Scientist: The target is a DNA-binding transcriptional regulator of the ArsR family, with this sequence: MVADPLSQVFSALADPTRRDIVARLAVADATVGELAAPYDVTVQAVSKHLKVLEDAGLVSRSREAQRRPVHLEAEVFDLMTKWIERYRRQAEERYRRLDDVLRDMPDDVRPDNPSQEGSPP

The starting minibinder is: GKEELELMLIILELIKVRATRVFFKFLEKNKNNKVAKILIILKFLEVMQVIEKLMEEVKEEIEEEQ

Folding the sequences together gives this model.
């Protein structure tokens, strides 16, 4: 496939309006109309945002309820957390290059230079 | 100079790593609060987006100096 499922999640959350929608849904389910009310946008614009979130697996719609509330699929955030951990590990590997640069700098103190002995005050 | 801009990119990458460590500390402190965890993740994404934008601006300056 062109993009992995987690890439779709991050892409869906790159938009600040979609992040705000998700933040609201984290507190409580809401209808499309309730989500549109605080934004200066049409219900159709919110529906397009919700389609993007739904395609990414971040939200679902109740088919039964008279109000058809939108529900946040919180389990997706566990997958995001795992990816962020992987990102951290990769970034820390690149940290070795910075450590070499800091070793050559005339700076008095390095951020990652803890006491090599515990004796002195 | 080009060397100063390259160092700035490295510093920004380090800031991303430190922000990620802070993020995991907040997640652990809030592991029993599902709403807080989601809000923490959303804030982290916002912070990372800001840093990414700054890195892009620095990369553009390096291109201009060449």

Colleague: All structures and binding outcomes here are computed predictions, not measurements.

Scientist: How would lysine in place of the binder's Leu14, with isoleucine in place of Val35, change engagement with the target?

Colleague: Predicted engagement is about the same. Lys14 keeps leucine's contacts with the target's Tyr95 and Leu98, reaches Leu102 and forms a salt bridge with Asp99. Ile35 only grazes the target's Ala26, where valine rested, and the binder's Phe23 and Phe24 lose the target's Ile84. Gains and losses may cancel.

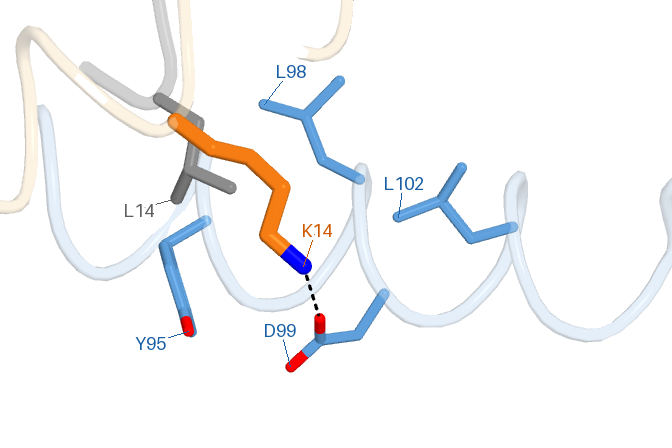
Lysine in place of Leu14, with the old side chain gray, the new one orange, and target Tyr95, Leu98, Asp99 and Leu102 blue. Each close-up shows one of several predicted models, with close polar atoms joined by dashes; some don't hold up in repeat predictions, and the text doesn't count them.

Scientist: Is alanine in place of Ile10, with asparagine in place of Leu45, expected to increase affinity?

Colleague: No, a large decrease is expected. Leu45, on the binder's second helix, sits against the target's Phe10, Leu13 and Met80. Asparagine hydrogen-bonds to the Phe10 backbone but loses Met80, and a polar amide probably suits this greasy patch poorly. Ala10 also gives up a faint contact with the target's Leu98.

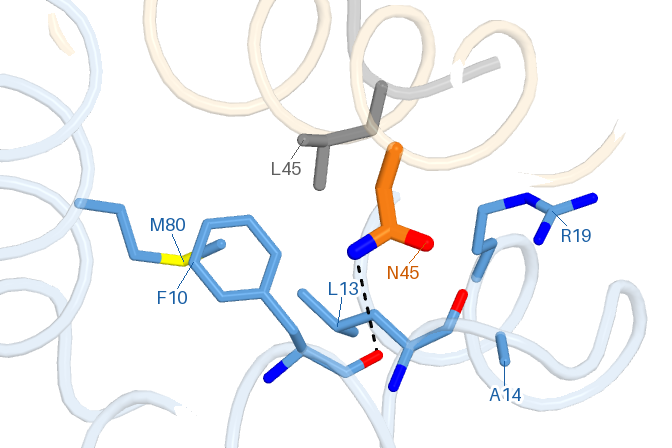
Asparagine in place of Leu45, near target Phe10, Leu13 and Met80.

Scientist: If the design acquires arginine in place of Phe24 and asparagine in place of Phe44, which way would binding move?

Colleague: Far downward, most likely, and no reliable bound arrangement emerges. Phe24, on the first helix, lies across the target's Thr81, Ile84, Glu85 and Arg88, while Phe44 meets Ile84 from the second. Replacing both rings with polar groups presumably strips away the hydrophobic cover around Ile84.

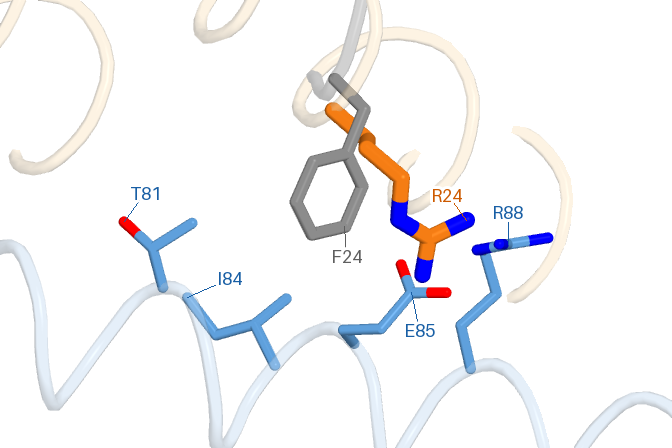
Arginine in place of Phe24, overlaid on the earlier pose beside target Thr81, Ile84, Glu85 and Arg88.

Scientist: Would isoleucine in place of Val17, with phenylalanine in place of Met48, disrupt binding?

Colleague: Yes, predicted binding weakens. Ile17 keeps the target's Ala91 and Glu92 and adds Tyr95, while Phe48 keeps Tyr87 and adds Trp83. Those contacts don't explain the loss, though a rigid ring may fit less comfortably than flexible methionine.

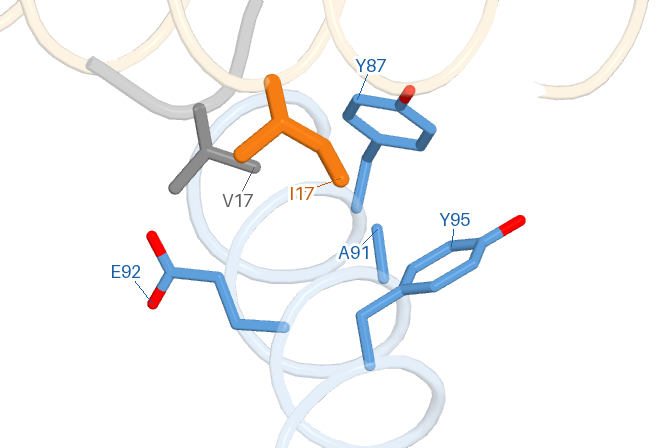
Isoleucine in place of Val17, near target Ala91, Glu92 and Tyr95.

Scientist: How would histidine in place of Lys16, with phenylalanine in place of Val17, change engagement?

Colleague: It weakens in the prediction. His16 hydrogen-bonds to the target's Tyr87, which lysine hardly reached, and Phe17 adds Tyr95. But the binder's Met48 loses Tyr87, and Phe23 and Phe24 lose Ile84, so the new rings may be nudging the helices out of position.

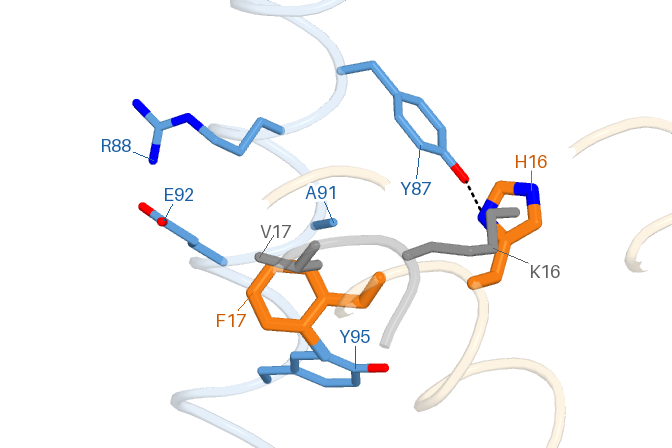
Histidine in place of Lys16 and phenylalanine in place of Val17, near target Tyr87, Ala91, Glu92 and Tyr95.

Scientist: Should phenylalanine in place of Arg21, with aspartate in place of Leu45, raise affinity?

Colleague: No, a steep drop is expected, and the binder can't be placed with confidence. Arg21's salt bridge to the target's Glu92 is no longer possible, and aspartate would bring a charge into Leu45's nonpolar patch. Burying a charge is usually costly, though either mutation could contribute.

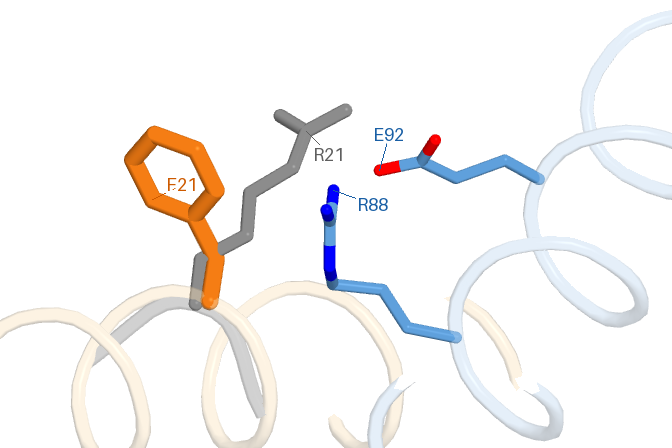
Phenylalanine in place of Arg21, overlaid on the earlier pose beside target Arg88 and Glu92.

Scientist: With leucine in place of Phe23 and threonine in place of Val35, where would binding go?

Colleague: Probably nowhere. Leu23 still meets the target's Ile84. Threonine, similar in shape to valine, keeps the target's Ala26, hydrogen-bonds to its backbone and adds Val27. Both positions seem to tolerate some variation.

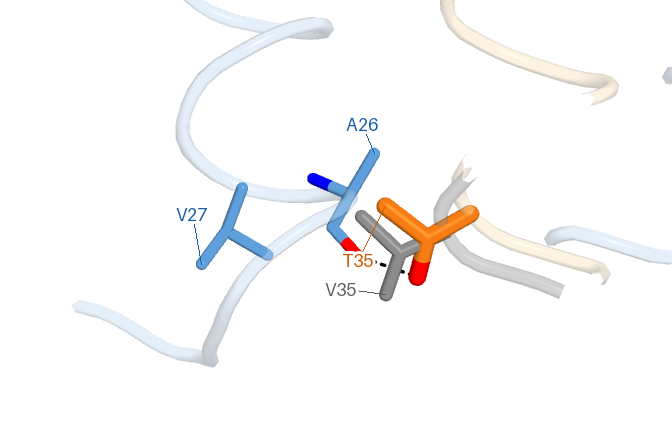
Threonine in place of Val35, beside target Ala26 and Val27.

Scientist: Would methionine in place of Thr20, with isoleucine in place of Leu42, disrupt binding?

Colleague: Yes, modelled binding suffers. Leu42 nestles among the target's Leu13, Arg19, Val22 and Ala23. Isoleucine, which branches closer to the backbone, trades Ala23 for Phe77. Met20 keeps the target's Arg88 and gains Tyr87, while the binder's Met48 loses that tyrosine, perhaps through competition.

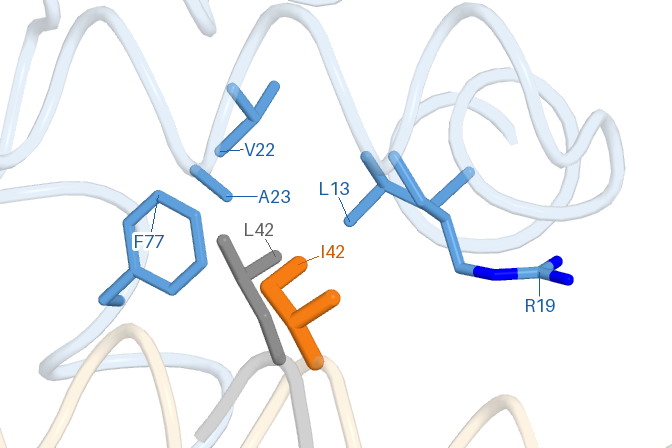
Isoleucine in place of Leu42, among target Leu13, Arg19, Val22, Ala23 and Phe77.

Scientist: What do isoleucine in place of Val17 and valine in place of Ile38 do to engagement?

Colleague: Predicted engagement hardly changes. The shorter Val38 still reaches the target's Ala26, Leu72 and Phe77, and Ile17 exchanges Glu92 for Tyr95. That hints that Phe48 was the trouble in the earlier Ile17 step, although neither step isolates a mutation.

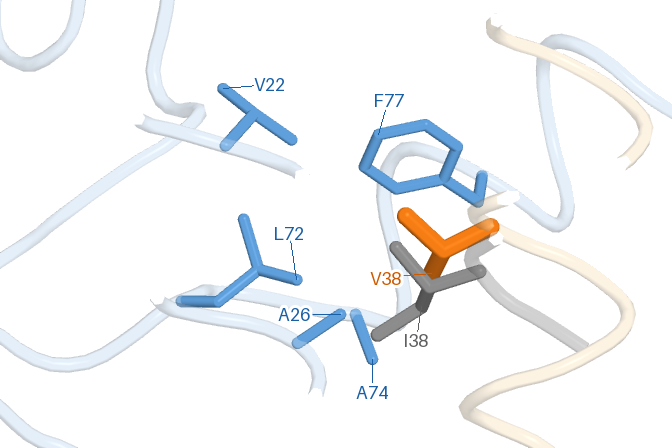
Valine in place of Ile38, near target Ala26, Leu72 and Phe77.

Scientist: Is glutamine in place of Arg21, with isoleucine in place of Leu42, expected to increase affinity?

Colleague: No, a decrease is expected. Neutral glutamine touches the target's Glu92 but cannot form the salt bridge, and Ile42 again loses Ala23. Both steps with Ile42 fare worse, suggesting that leucine's shape matters, but each includes another mutation.

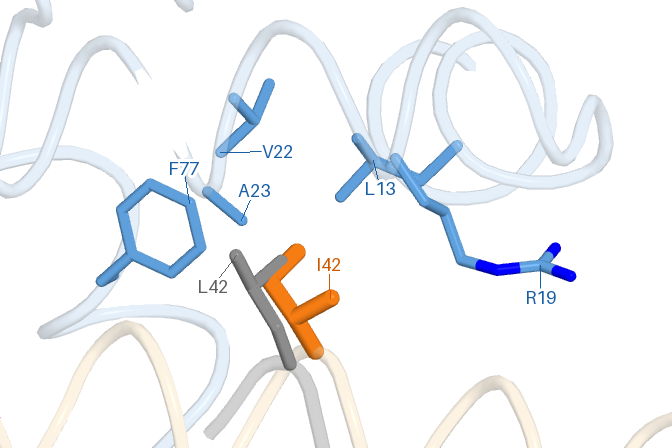
Isoleucine in place of Leu42, near target Leu13, Arg19, Val22 and Ala23.

Scientist: Suppose the design takes serine in place of Leu14 and asparagine in place of Leu45. Which way does binding move?

Colleague: Downward, most likely. Little Ser14 keeps the target's Tyr95 but loses Leu98. Asn45 merely brushes the target's Phe10 and Leu13 and loses Met80. Every polar replacement for Leu45 so far accompanies a loss, consistent with a site that needs hydrophobic filling.

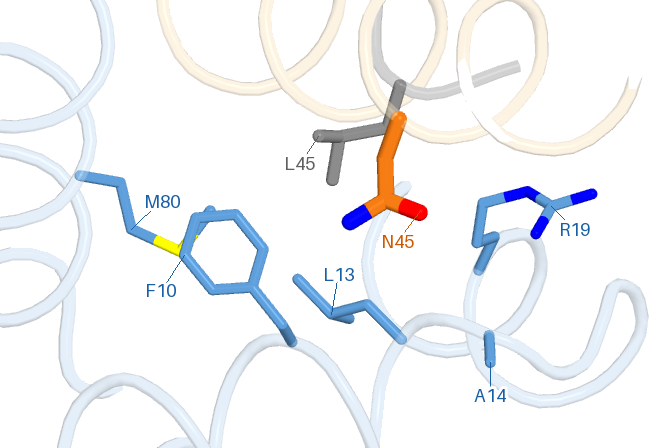
Asparagine in place of Leu45, with target Phe10, Leu13, Ala14, Arg19 and Met80.

Scientist: Would serine in place of Gly1, with tyrosine in place of Phe44, disrupt binding?

Colleague: No, predicted binding improves, and this replaces the starting sequence as the best design so far. Position 1 makes no lasting target contact either way. Tyr44 keeps a ring against the target's Ile84, with no hydrogen bond to the target evident. Elsewhere, the binder's Val17 gains Tyr95 and Phe23 loses Ile84. Tyrosine is the likelier contributor given its location, but the contacts don't explain the gain.

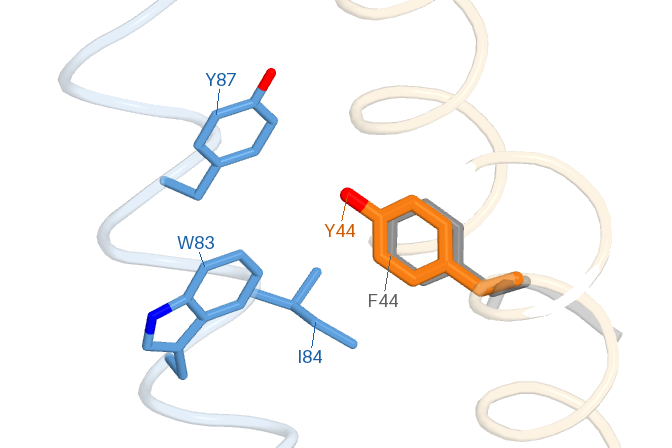
Tyrosine in place of Phe44, near target Trp83, Ile84 and Tyr87.

Scientist: On that new design, how would leucine in place of Val17 and phenylalanine in place of Leu42 change engagement?

Colleague: It weakens sharply in the prediction. Leu17 adds the target's Glu92, and Phe42 adds Phe77. However, the binder's Ile38 loses Ala26 and Leu72, and its Leu39 loses Ala23. The bulky ring may prop that stretch of the second helix away from the target.

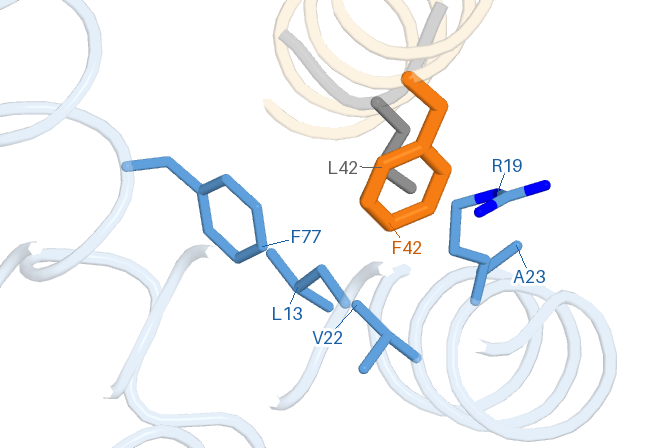
Phenylalanine in place of Leu42, among target Leu13, Arg19, Val22, Ala23 and Phe77.

Scientist: Is tyrosine in place of Phe23, with threonine in place of Ile41, expected to increase affinity?

Colleague: Yes, an increase is expected, and both carry forward into the best design so far. Phe23 had no stable contact left, whereas Tyr23 rests against the target's Ile84 and hydrogen-bonds to Thr81. The smaller Thr41 keeps the target's Phe77 but releases Met80 and Ile84. It may make room for the tyrosine, so the gain belongs to the pair.

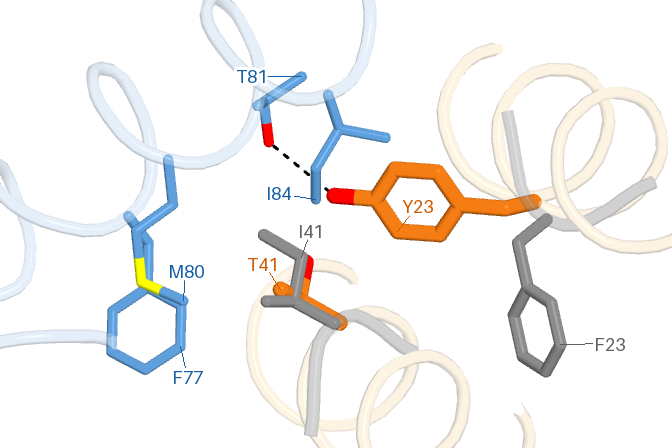
Tyrosine in place of Phe23 and threonine in place of Ile41, near target Phe77, Met80, Thr81 and Ile84.

Scientist: If that design acquires lysine in place of Glu3 and glutamine in place of Leu27, where does binding go?

Colleague: It probably stays flat, so neither is kept. Position 3 has no settled target contact with either charge. Gln27 only skims the target's Thr81, where leucine rested, suggesting that this contact contributes little.

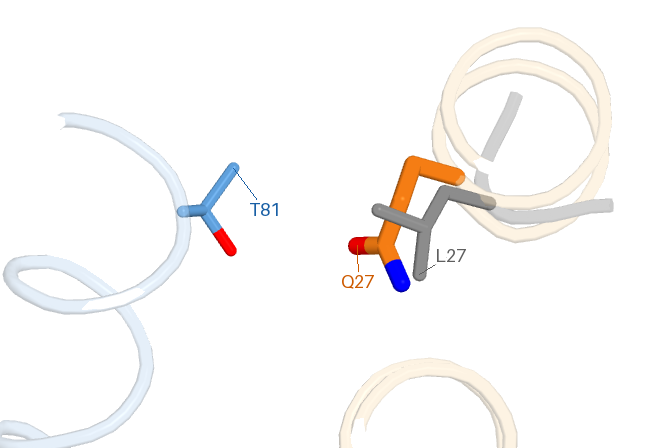
Glutamine in place of Leu27, beside target Thr81.

Scientist: Would histidine in place of Glu3, with isoleucine in place of Lys16, disrupt binding?

Colleague: Yes, computed binding falls. His3 remains out of steady contact. Ile16 settles against the target's Tyr87, while the binder's Thr20 and Met48 both lose it. As with histidine at 16, a closer approach to Tyr87 may displace more useful contacts.

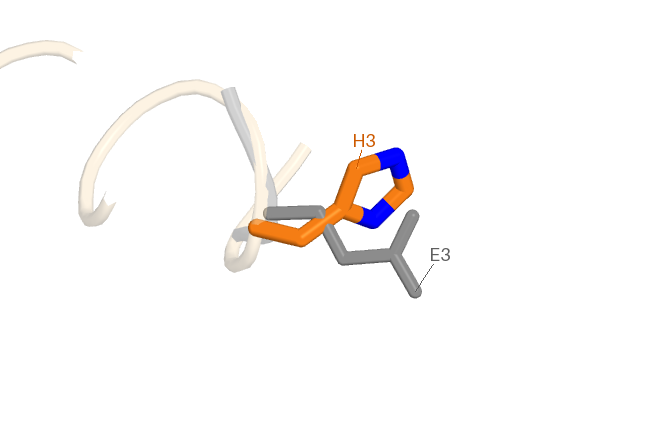
Histidine in place of Glu3, with the old binder overlaid on the new pose and no target residue close enough to draw.

Scientist: Which design is best overall?

Colleague: The one carrying Ser1, Tyr23, Thr41 and Tyr44, which is predicted to bind far better than the start: SKEELELMLIILELIKVRATRVYFKFLEKNKNNKVAKILITLKYLEVMQVIEKLMEEVKEEIEEEQ

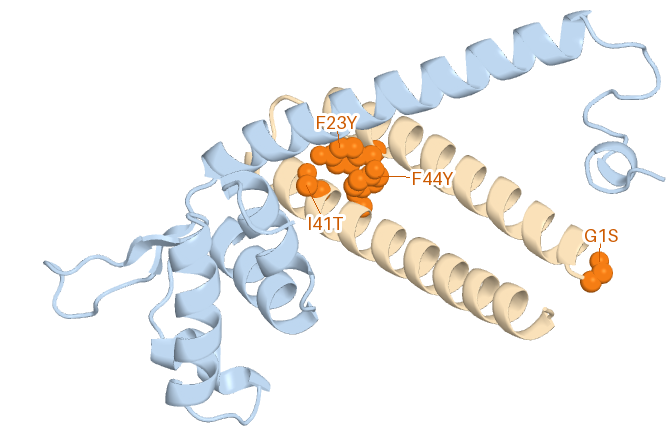
The final complex, with the target pale blue, the binder pale orange and side chains that differ from the start as orange spheres.

Scientist: What does this target want from a binder?

Colleague: The predictions favor a hydrophobic core with polar contacts around it, though paired mutations make individual roles inferences. On the second helix, they favor leucine at 42 against the target's Leu13, Val22 and Ala23, leucine at 45 against Phe10, Leu13 and Met80, and an aliphatic side chain at 38 near Leu72 and Phe77. The binder's Met48 covers Tyr87, and its Gln49 hydrogen-bonds to Arg19 and the Ala14 backbone.

Around the target's Ile84, they favor the binder's aromatic Phe24 and Tyr44, plus Tyr23 reaching Thr81 in company with a small Thr41. Arginine at 21 suits the target's Glu92, and valine suffices at 17.

They argue against polar residues at 45, isoleucine or phenylalanine at 42, removing the rings at 24 and 44 together, and crowding the target's Tyr87 from positions 16, 20 or 48. Extra contacts often bring no predicted gain, particularly when established ones are lost.